Mutating a minibinder against an abortive infection protein-like domain

The target was the abortive infection protein-like C-terminal domain-containing protein from an Acidimicrobiaceae bacterium.

Target sequence: MDWTMNQYTSPGRTRTHEARLGRLERTIDRSVLPGDTRSALVFLRQALDSDDGLLLDAADVALTWASEDKAALLEAFSVEARSTYGVGVDEDDVYMIQRRQPEELSSLIETEATQPGRQAEHLRIAWAKCFGLHPDLNEACTEVVKAIEVAAKPVVTPDDPLATLGKMISAVRDKPEEWETDSEFDGSVQTVLAMMDMVWNGQLRHGDEDAPLEVSQEAAEMTVQTAVLLVSWFRSGRVRLRS

Starting binder sequence: MSLQLLFLALAALEILFDGEAAEGDGPSVTIEPERDEEDDRLNVYITIEFDDAPDDDDDDDAELRELLQEFIEALRERLEDDDDVNITVTYVDD

In silico complex, binder last:
């Protein structure tokens, strides 16, 4: 491994840094945090008097520089401070400020977002777009549909490479007796179908030309969290064809 | 002022100066939280270390020190009435 590989391991950080800084500078209509410590201190001092959101944005920009050790310490400190915000990673593995989730959900997304395969890529995008400081909730809901489709296709529609989540729902609904889950309780397949329906319908509102409704934060969070569970269950074989 | 605002301010400060210290451009800022077992208060120790030989006689270095001290004092002032947190700041010039 030579020194040129180090430069290539950082291109996502540079693009992310420029994007976050550019958004902040456009929001306040001036140049701040250009790598000049004095300008950054002046900005932080002003933000301390005026707007917690600017402090969050400054931390989000600064996290593009953070080492692993510093990001971990900051997350631990955020827990001690009982902050509603913490430190996570975005779709490009760059540290970010994100809204805090229960530890069990954070552990689940970390597990599923580090799996090989395109479903993990879609989950990383969806999580960052849902729980970051500047969410894109319609994109988050669209991306989790794609994640489920990738995870469920080998199980539900192995012979149809173009199957949508909607087709997968129909396939399971048409013959529910052919399916089983690890739960073994009556109705477990119907519960999985209801969860898939919830996620599928969430992204349809995004594309409705006649009545485009903005997805609420709360609805998108439930949709994304539900989708992470479904991806995990399909990937691990907890939902499967009865043999 | 809430503990959430304390976290935001300290997070921005520590990360900002961690990057600057790694590039050799500024002081070192270290933040160490410690929960007091007896009263459930959060003790936050902030150590600010300036280089042995700042850009000598450079007005920019003096201004940076003043700005940093001003930020820390404003932060302490906003938290002085908060019974749940205690902030201790140590400046190291050598």
């Amino acid at each position: 491994m030579d020194w040129t590989m180090n430069q290539y391991t950082s291109p996502g950080r540079t693009r992310t840094h420029e994007a976050r800084l550019g958004r902040l500078e456009r929001t306040i209509d001036r140049s701040v945090l250009p790598g000049d410590t004095r300008s950054a201190l002046v900005f932080l001092r002003q933000a301390l008097d005026s707007d917690d959101g600017l402090l969050l944005d400054a931390a989000d920009v600064a996290l593009t520089w953070a080492s692993e050790d510093k990001a971990a310490l900051l997350e631990a400190f955020s827990v001690e401070a009982r902050s509603t915000y913490g430190v996570g990673v975005d779709e490009d593995d760059v540290y970010m400020i994100q809204r805090r989730q229960p530890e069990e959900l954070s552990s689940l997304i970390e597990t599923e977002a580090t799996q090989p395969g395109r479903q993990a890529e879609h989950l990383r995008i969806a999580w960052a777009k849902c729980f970051g400081l500047h969410p894109d909730l319609n994109e988050a809901c669209t991306e989790v549909v794609k994640a489920i489709e990738v995870a469920a296709k080998p199980v539900v529609t192995p012979d149809d490479p173009l199957a949508t989540l909607g087709k997968m729902i129909s396939a399971v609904r048409d013959k529910p007796e052919e399916w089983e889950t690890d739960s073994e309780f009556d109705g477990s397949v119907q519960t999985v179908l209801a969860m898939m329906d919830m996620v599928w319908n969430g992204q349809l509102r995004h594309g409705d030309e006649d009545a485009p409704l903005e997805v609420s934060q709360e609805a998108a969070e439930m949709t994304v969290q539900t989708a992470v569970l479904l991806v995990s269950w399909f990937r691990s074989g907890r939902v499967r064809l009865r043999s | 002022m809430s503990l959430q605002l304390l976290f935001l301010a300290l997070a921005a400060l520590e990360i900002l100066f961690d990057g600057e210290a790694a590039e050799g451009d500024g002081p070192s800022v270290t933040i160490e939280p410690e929960r007091d077992e007896e009263d459930d208060r959060l003790n936050v120790y902030i150590t600010i270390e300036f280089d042995d030989a700042p850009d000598d006689d450079d007005d920019d270095d003096a201004e940076l020190r003043e700005l940093l001290q001003e930020f820390i004092e404003a932060l302490r002032e906003r938290l002085e009435d908060d019974d749940d947190v205690n902030i201790t700041v140590t400046y190291v010039d050598d």

The structures and effects described here are all model predictions, and none has been tested experimentally.

We began with F71L/A74V, in the binder's second helix. F71 lay against the target's L44, R45 and L48, and A74 against R45. The predicted grip loosened. L71 kept the same partners and V74 added L48, so perhaps leucine filled this patch less well than the ring, or valine crowded it.

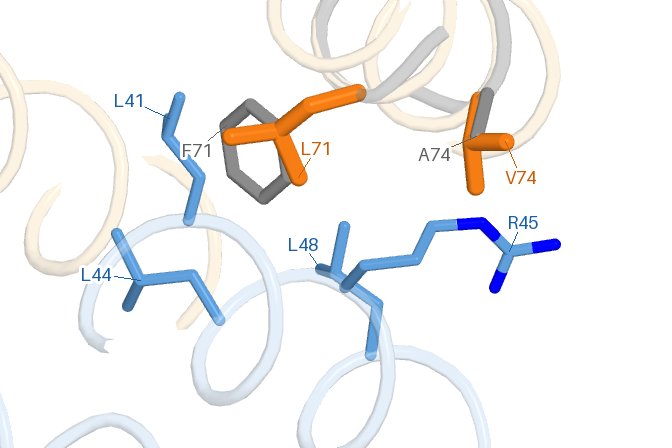
F71L/A74V near the target's L44, R45 and L48, with old side chains gray, new ones orange and target residues blue. These views use one predicted model apiece and draw its polar contacts as dashes; a bond that most other predictions lack is treated as absent in the text.

The next candidate was L3I/I15E/E63M. In the first helix, L3 touched the target's A81 and I15 its A62, L63 and L74, while E63 formed a salt bridge with its R38. Binding-wise, the prediction was worse. I3 only grazed A81, E15 turned toward A66 and K70, and M63 lost the bridge. Putting a charge beside a greasy patch was a likely cost.

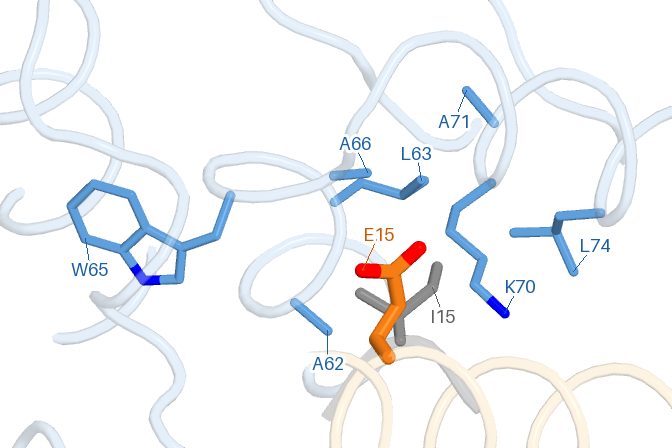
I15E with the target's A62, L63, A66, K70 and L74.

Then came L8F/V44M/E70W/F71Y. L8 rested on the target's L55 and L56, V44 on F77 and F71 on its usual patch, while E70 brushed R45. The model returned impaired binding. F8 reached as far as the target's Y85 and I97, but the binder's E20 lost its hydrogen bond to T37. The added bulk may have disturbed the fit.

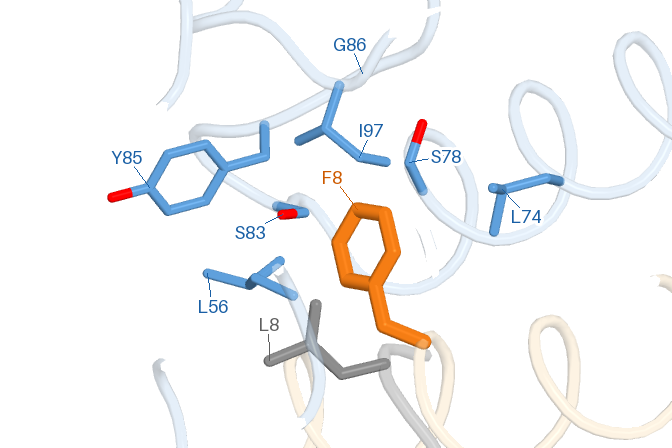
L8F with the target's L56, L74, S78, Y85 and I97.

In L3H/L42M, the old leucines touched the target's A81 and E80, respectively. Predicted binding afterwards was about the same, so we kept the starting design. H3 scarcely reached A81 while M42 spread onto F77 and A81, suggesting tolerant positions or offsetting effects.

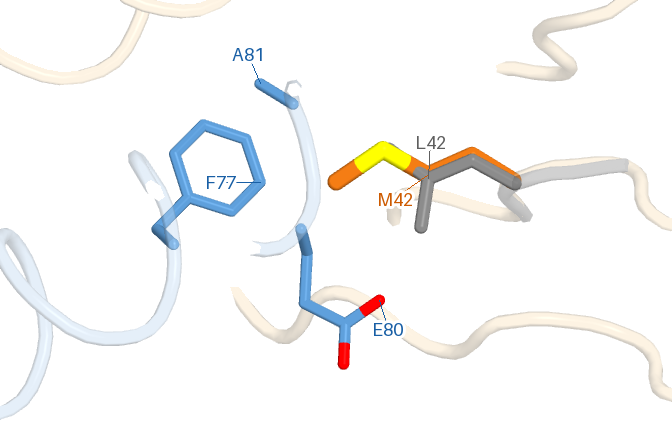
L42M with the target's F77, E80 and A81.

A9M/L13G/D60E changed residues that only skimmed the target's L48, L41 and R38, respectively. The modelled grip slackened. The binder shifted position, with neither M9 nor G13 in steady contact. Glycine may have destabilized the first helix.

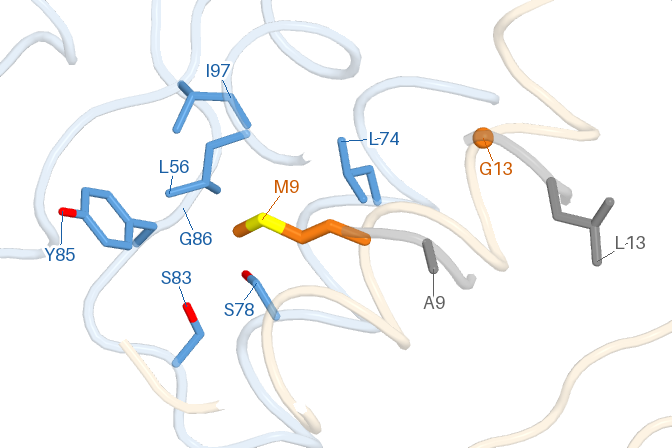
A9M/L13G, with the old binder laid onto the new pose and the target's L56, L74, S78 and Y85 drawn.

We next tried L8I/I31V/L42Y. L8 sat on the target's L55 and L56, and the strand residues I31 and L42 on F77 and E80. This variant was predicted to bind better and became the running best. I8 kept L56, V31 kept F77, and Y42 gained a hydrogen bond to E80. That bond plausibly helped, though no mutation was tested alone.

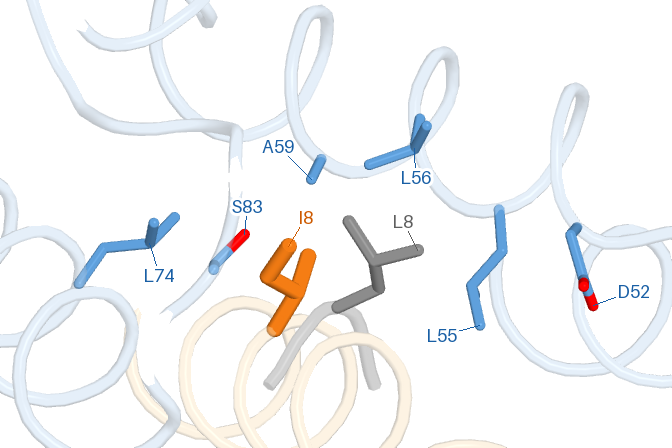
L8I with the target's L55, L56, A59 and L74.

On that background came E20Q/V31L/F71N/A74V. E20 now had no steady partner, V31 touched the target's F77, F71 covered L41, L44, R45 and L48, and A74 met R45. The model indicated poorer binding. Q20 hydrogen-bonded to T37, L31 added L73 and V74 moved to L48, but N71 retained only R45. A small polar residue probably left the leucines poorly covered.

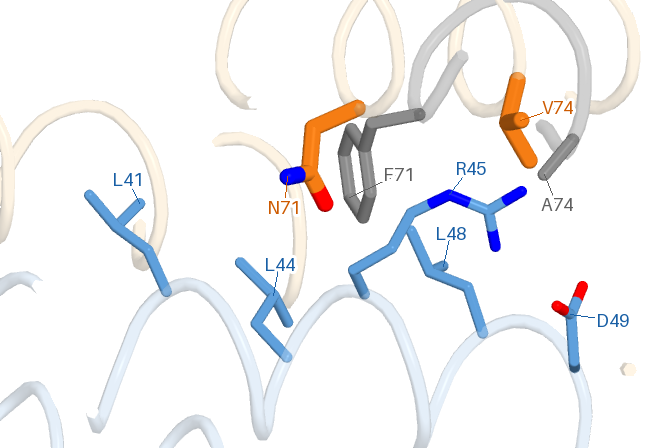
F71N/A74V with the target's L41, L44, R45 and L48.

The following candidate was L5E/E20L/L79F. L5 contacted the target's D52 and L56, while E20 and L79 had no lasting contacts. Computed binding was weaker. E5 moved to L55, L20 met T37, and F79 stayed clear of the target. The binder's L13 and L16 both left L44, but the contacts singled out no cause.

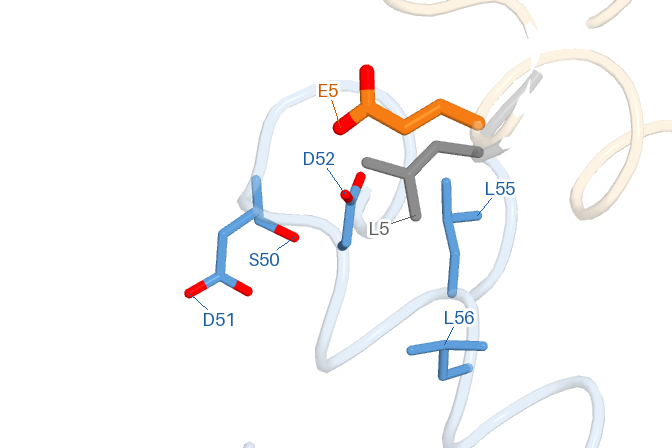
L5E with the target's D52, L55 and L56.

Then we had E14D/Y42F/L64V/L75N. E14 formed a salt bridge with the target's K70, Y42 bonded to E80, L64 lay on T37 and R38, and L75 on L48. The predicted grip loosened greatly. D14 kept the bridge, but F42 lacked the bonding hydroxyl, and V64 and N75 hardly reached their partners. These losses probably added up.

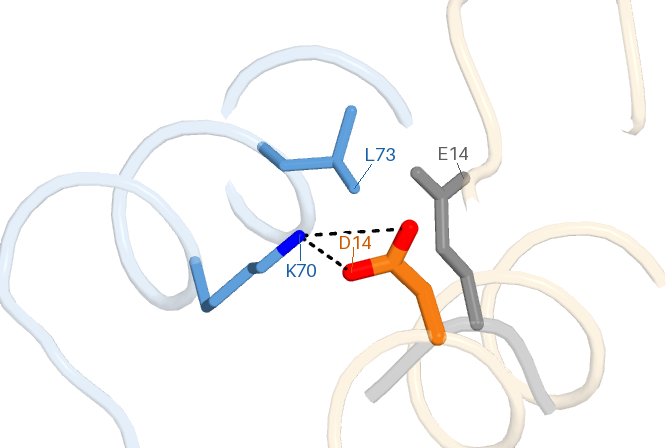
E14D with the target's K70 and L73.

In L5E/P33I/R76L/L79F, L5 again started on the target's D52 and L56, P33 touched F77, and R76 and L79 had no steady partners. Predicted binding improved, giving a new running best. E5 lay on L55, I33 stayed on F77, and L76 and F79 remained off the interface. L5E/L79F had fared worse alongside E20L, so keeping E20 or adding P33I/R76L apparently made the difference. Isoleucine generally suits a strand better than proline does.

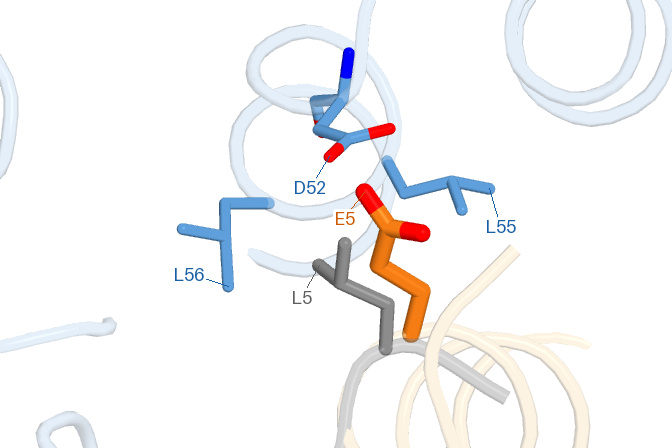
L5E beside the target's D52, L55 and L56.

Next was M1G/F50Y/D60E/D93V. M1 touched the target's L48 and L55, D60 touched R38, and the other two made no regular contact. The model reported essentially unaltered binding, and the running best stood. G1 lost its contacts while E60 gained a salt bridge to R38, possibly an even trade.

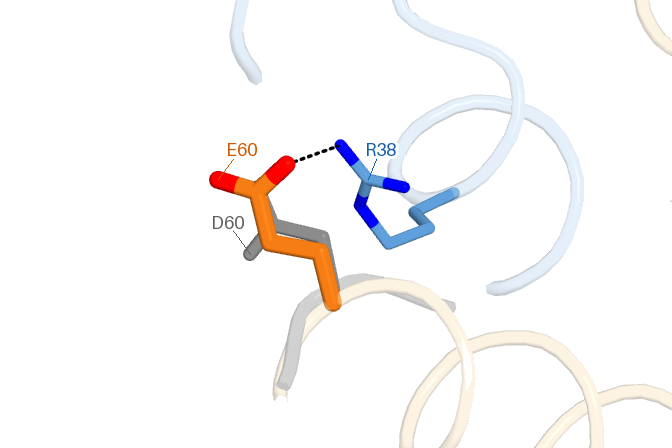
D60E with the target's R38.

With L10M/L64M/R78G, we replaced residues that grazed the target's F77, leaned on R38 and hydrogen-bonded to the backbone of L48, respectively. Binding was predicted to be much weaker. Both methionines kept the old contacts, but G78 made none. Losing that bond and putting glycine in a helix may both have hurt.

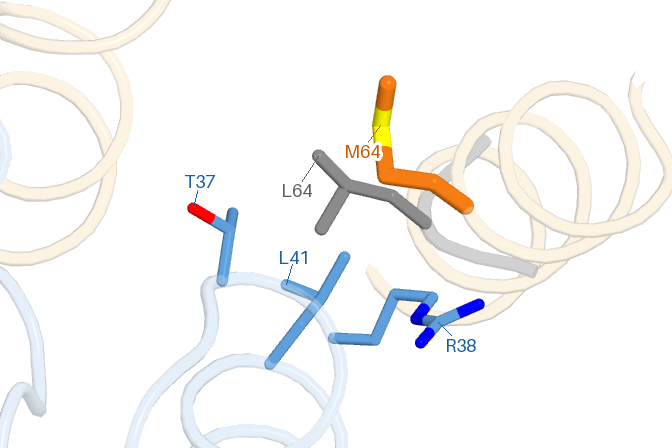
L64M with the target's T37, R38 and L41.

G19A/D56P changed a first-helix residue and a loop residue, neither in steady contact with the target. The modelled grip tightened, and this became the running best. A19 just brushed the target's T37 and W65, P56 stayed away, and the binder's E20 gained packing on T37 and a salt bridge to R38. Alanine may have steadied the helix, or proline the loop.

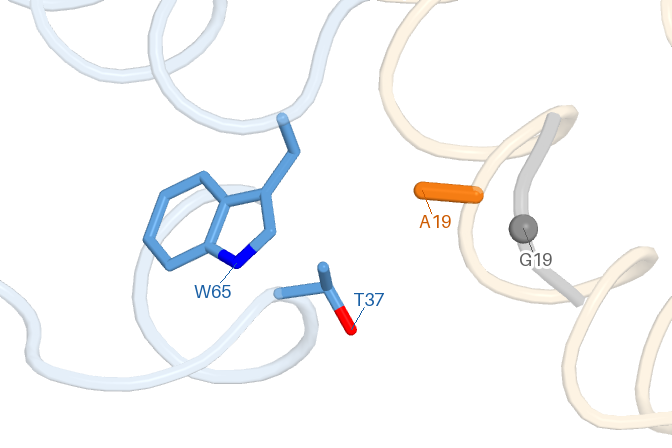
G19A with the target's T37 and W65.

In Q4E/D59P/D94S, only Q4 had a partner, hydrogen-bonding to the target's S83. Binding-wise, the prediction hardly moved, so nothing was carried forward. E4 kept the bond, presumably because either side chain can accept one, and the others remained out of contact.

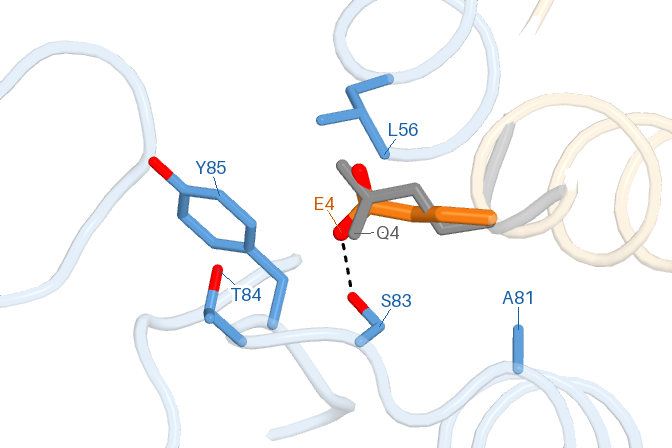
Q4E with the target's A81, S83 and T84.

We then tried E14R/D18N/I33V/E70D. E14 paired with the target's K70, D18 also touched K70, I33 lay on F77, and E70 skimmed R45. The model gave severely impaired binding. V33 kept F77 and D70 gained a salt bridge to R45, but N18 nearly lost K70 and R14 put a positive charge beside it. Repulsion in place of attraction was the likeliest cause.

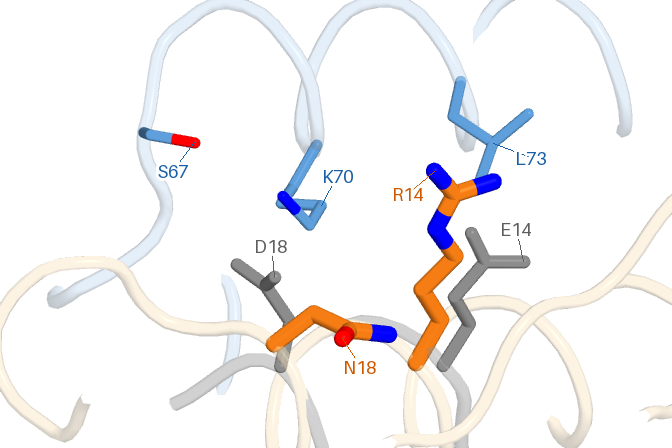
E14R/D18N with the target's S67, K70 and L73.

Another candidate was E5L/A11E/F17V/E20R. E5 touched the target's L55, A11 its L74 and F77, and F17 its L41, while E20 bonded to T37 and R38. Expected binding was weaker. L5 added D52 and L56, and R20 found the backbone of P34 and G35, but the R38 bridge vanished. V17 barely reached L41, and E11 placed a charge against L73, L74 and F77. Any of these last three changes could have been costly.

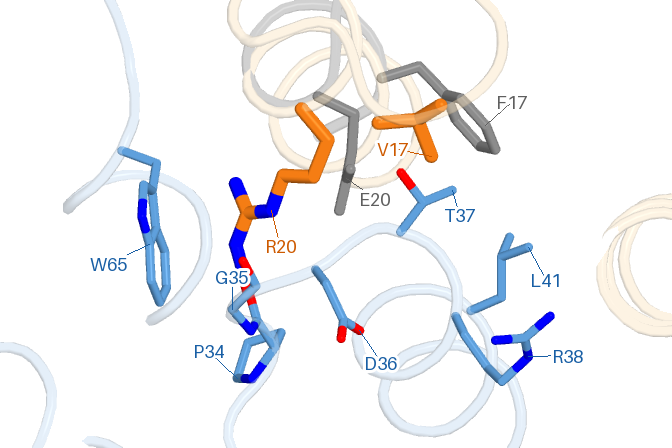
E20R/F17V with the target's P34, G35, T37, R38 and L41.

E5Q/F17Y altered residues resting on the target's L55 and L41, respectively. The predicted grip stayed about as it was, and so did the running best. Both contacts survived, suggesting that position 5 needed no charge and that position 17 had room for a hydroxyl.

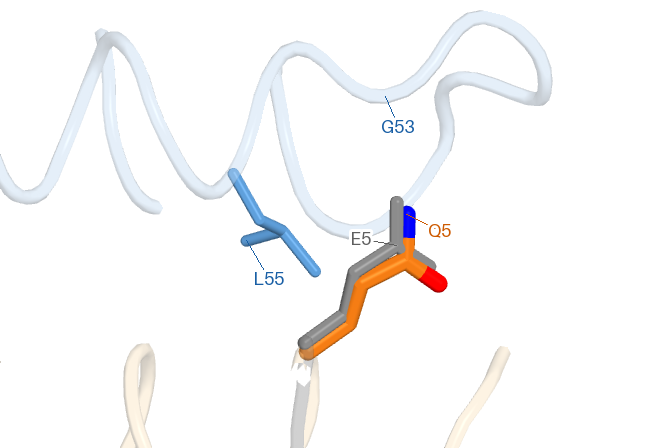
E5Q with the target's G53 and L55.

The best design overall therefore carried L5E/L8I/G19A/I31V/P33I/L42Y/D56P/R76L/L79F. It was predicted to bind far better than the start, with a confidently modelled interface.

Final binder sequence: MSLQELFIALAALEILFDAEAAEGDGPSVTVEIERDEEDDRYNVYITIEFDDAPDPDDDDDAELRELLQEFIEALLERFEDDDDVNITVTYVDD

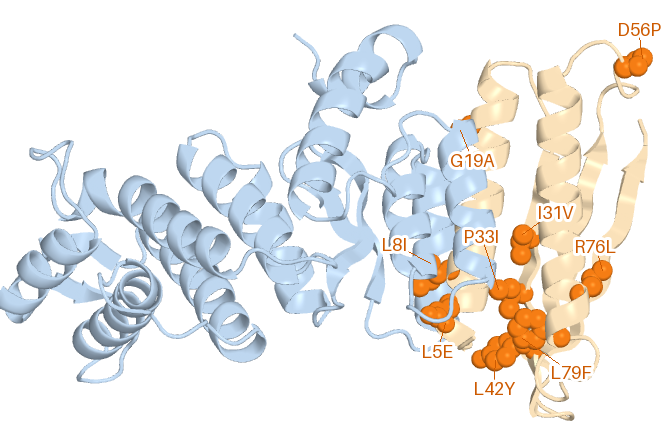
The final complex, with the target pale blue, the binder pale orange and side chains that differ from the start as orange spheres.

So what did this target want? With the caution that mutations always came in groups, the predictions favored a hydrophobic first-helix face built from F7, I8, A11, A12, I15, L16 and an aromatic residue at 17. They favored aliphatic residues at binder positions 31 and 33 against the target's F77, and F71 and L75 over its L48. Every candidate that replaced F71 or L64 did worse.

Around that core, the predictions favored glutamate at binder positions 14, 20 and 63, facing the target's K70 and R38, and tyrosine at 42 to bond with its E80. Binder positions 4 and 5 appeared more tolerant, and alanine at 19 together with proline at 56 helped despite little direct contact. The predictions argued against glycine within the helices, charges at 11 or 15, extra bulk at 8, small polar residues at 71 or 75, and arginine facing the target's own positive charges.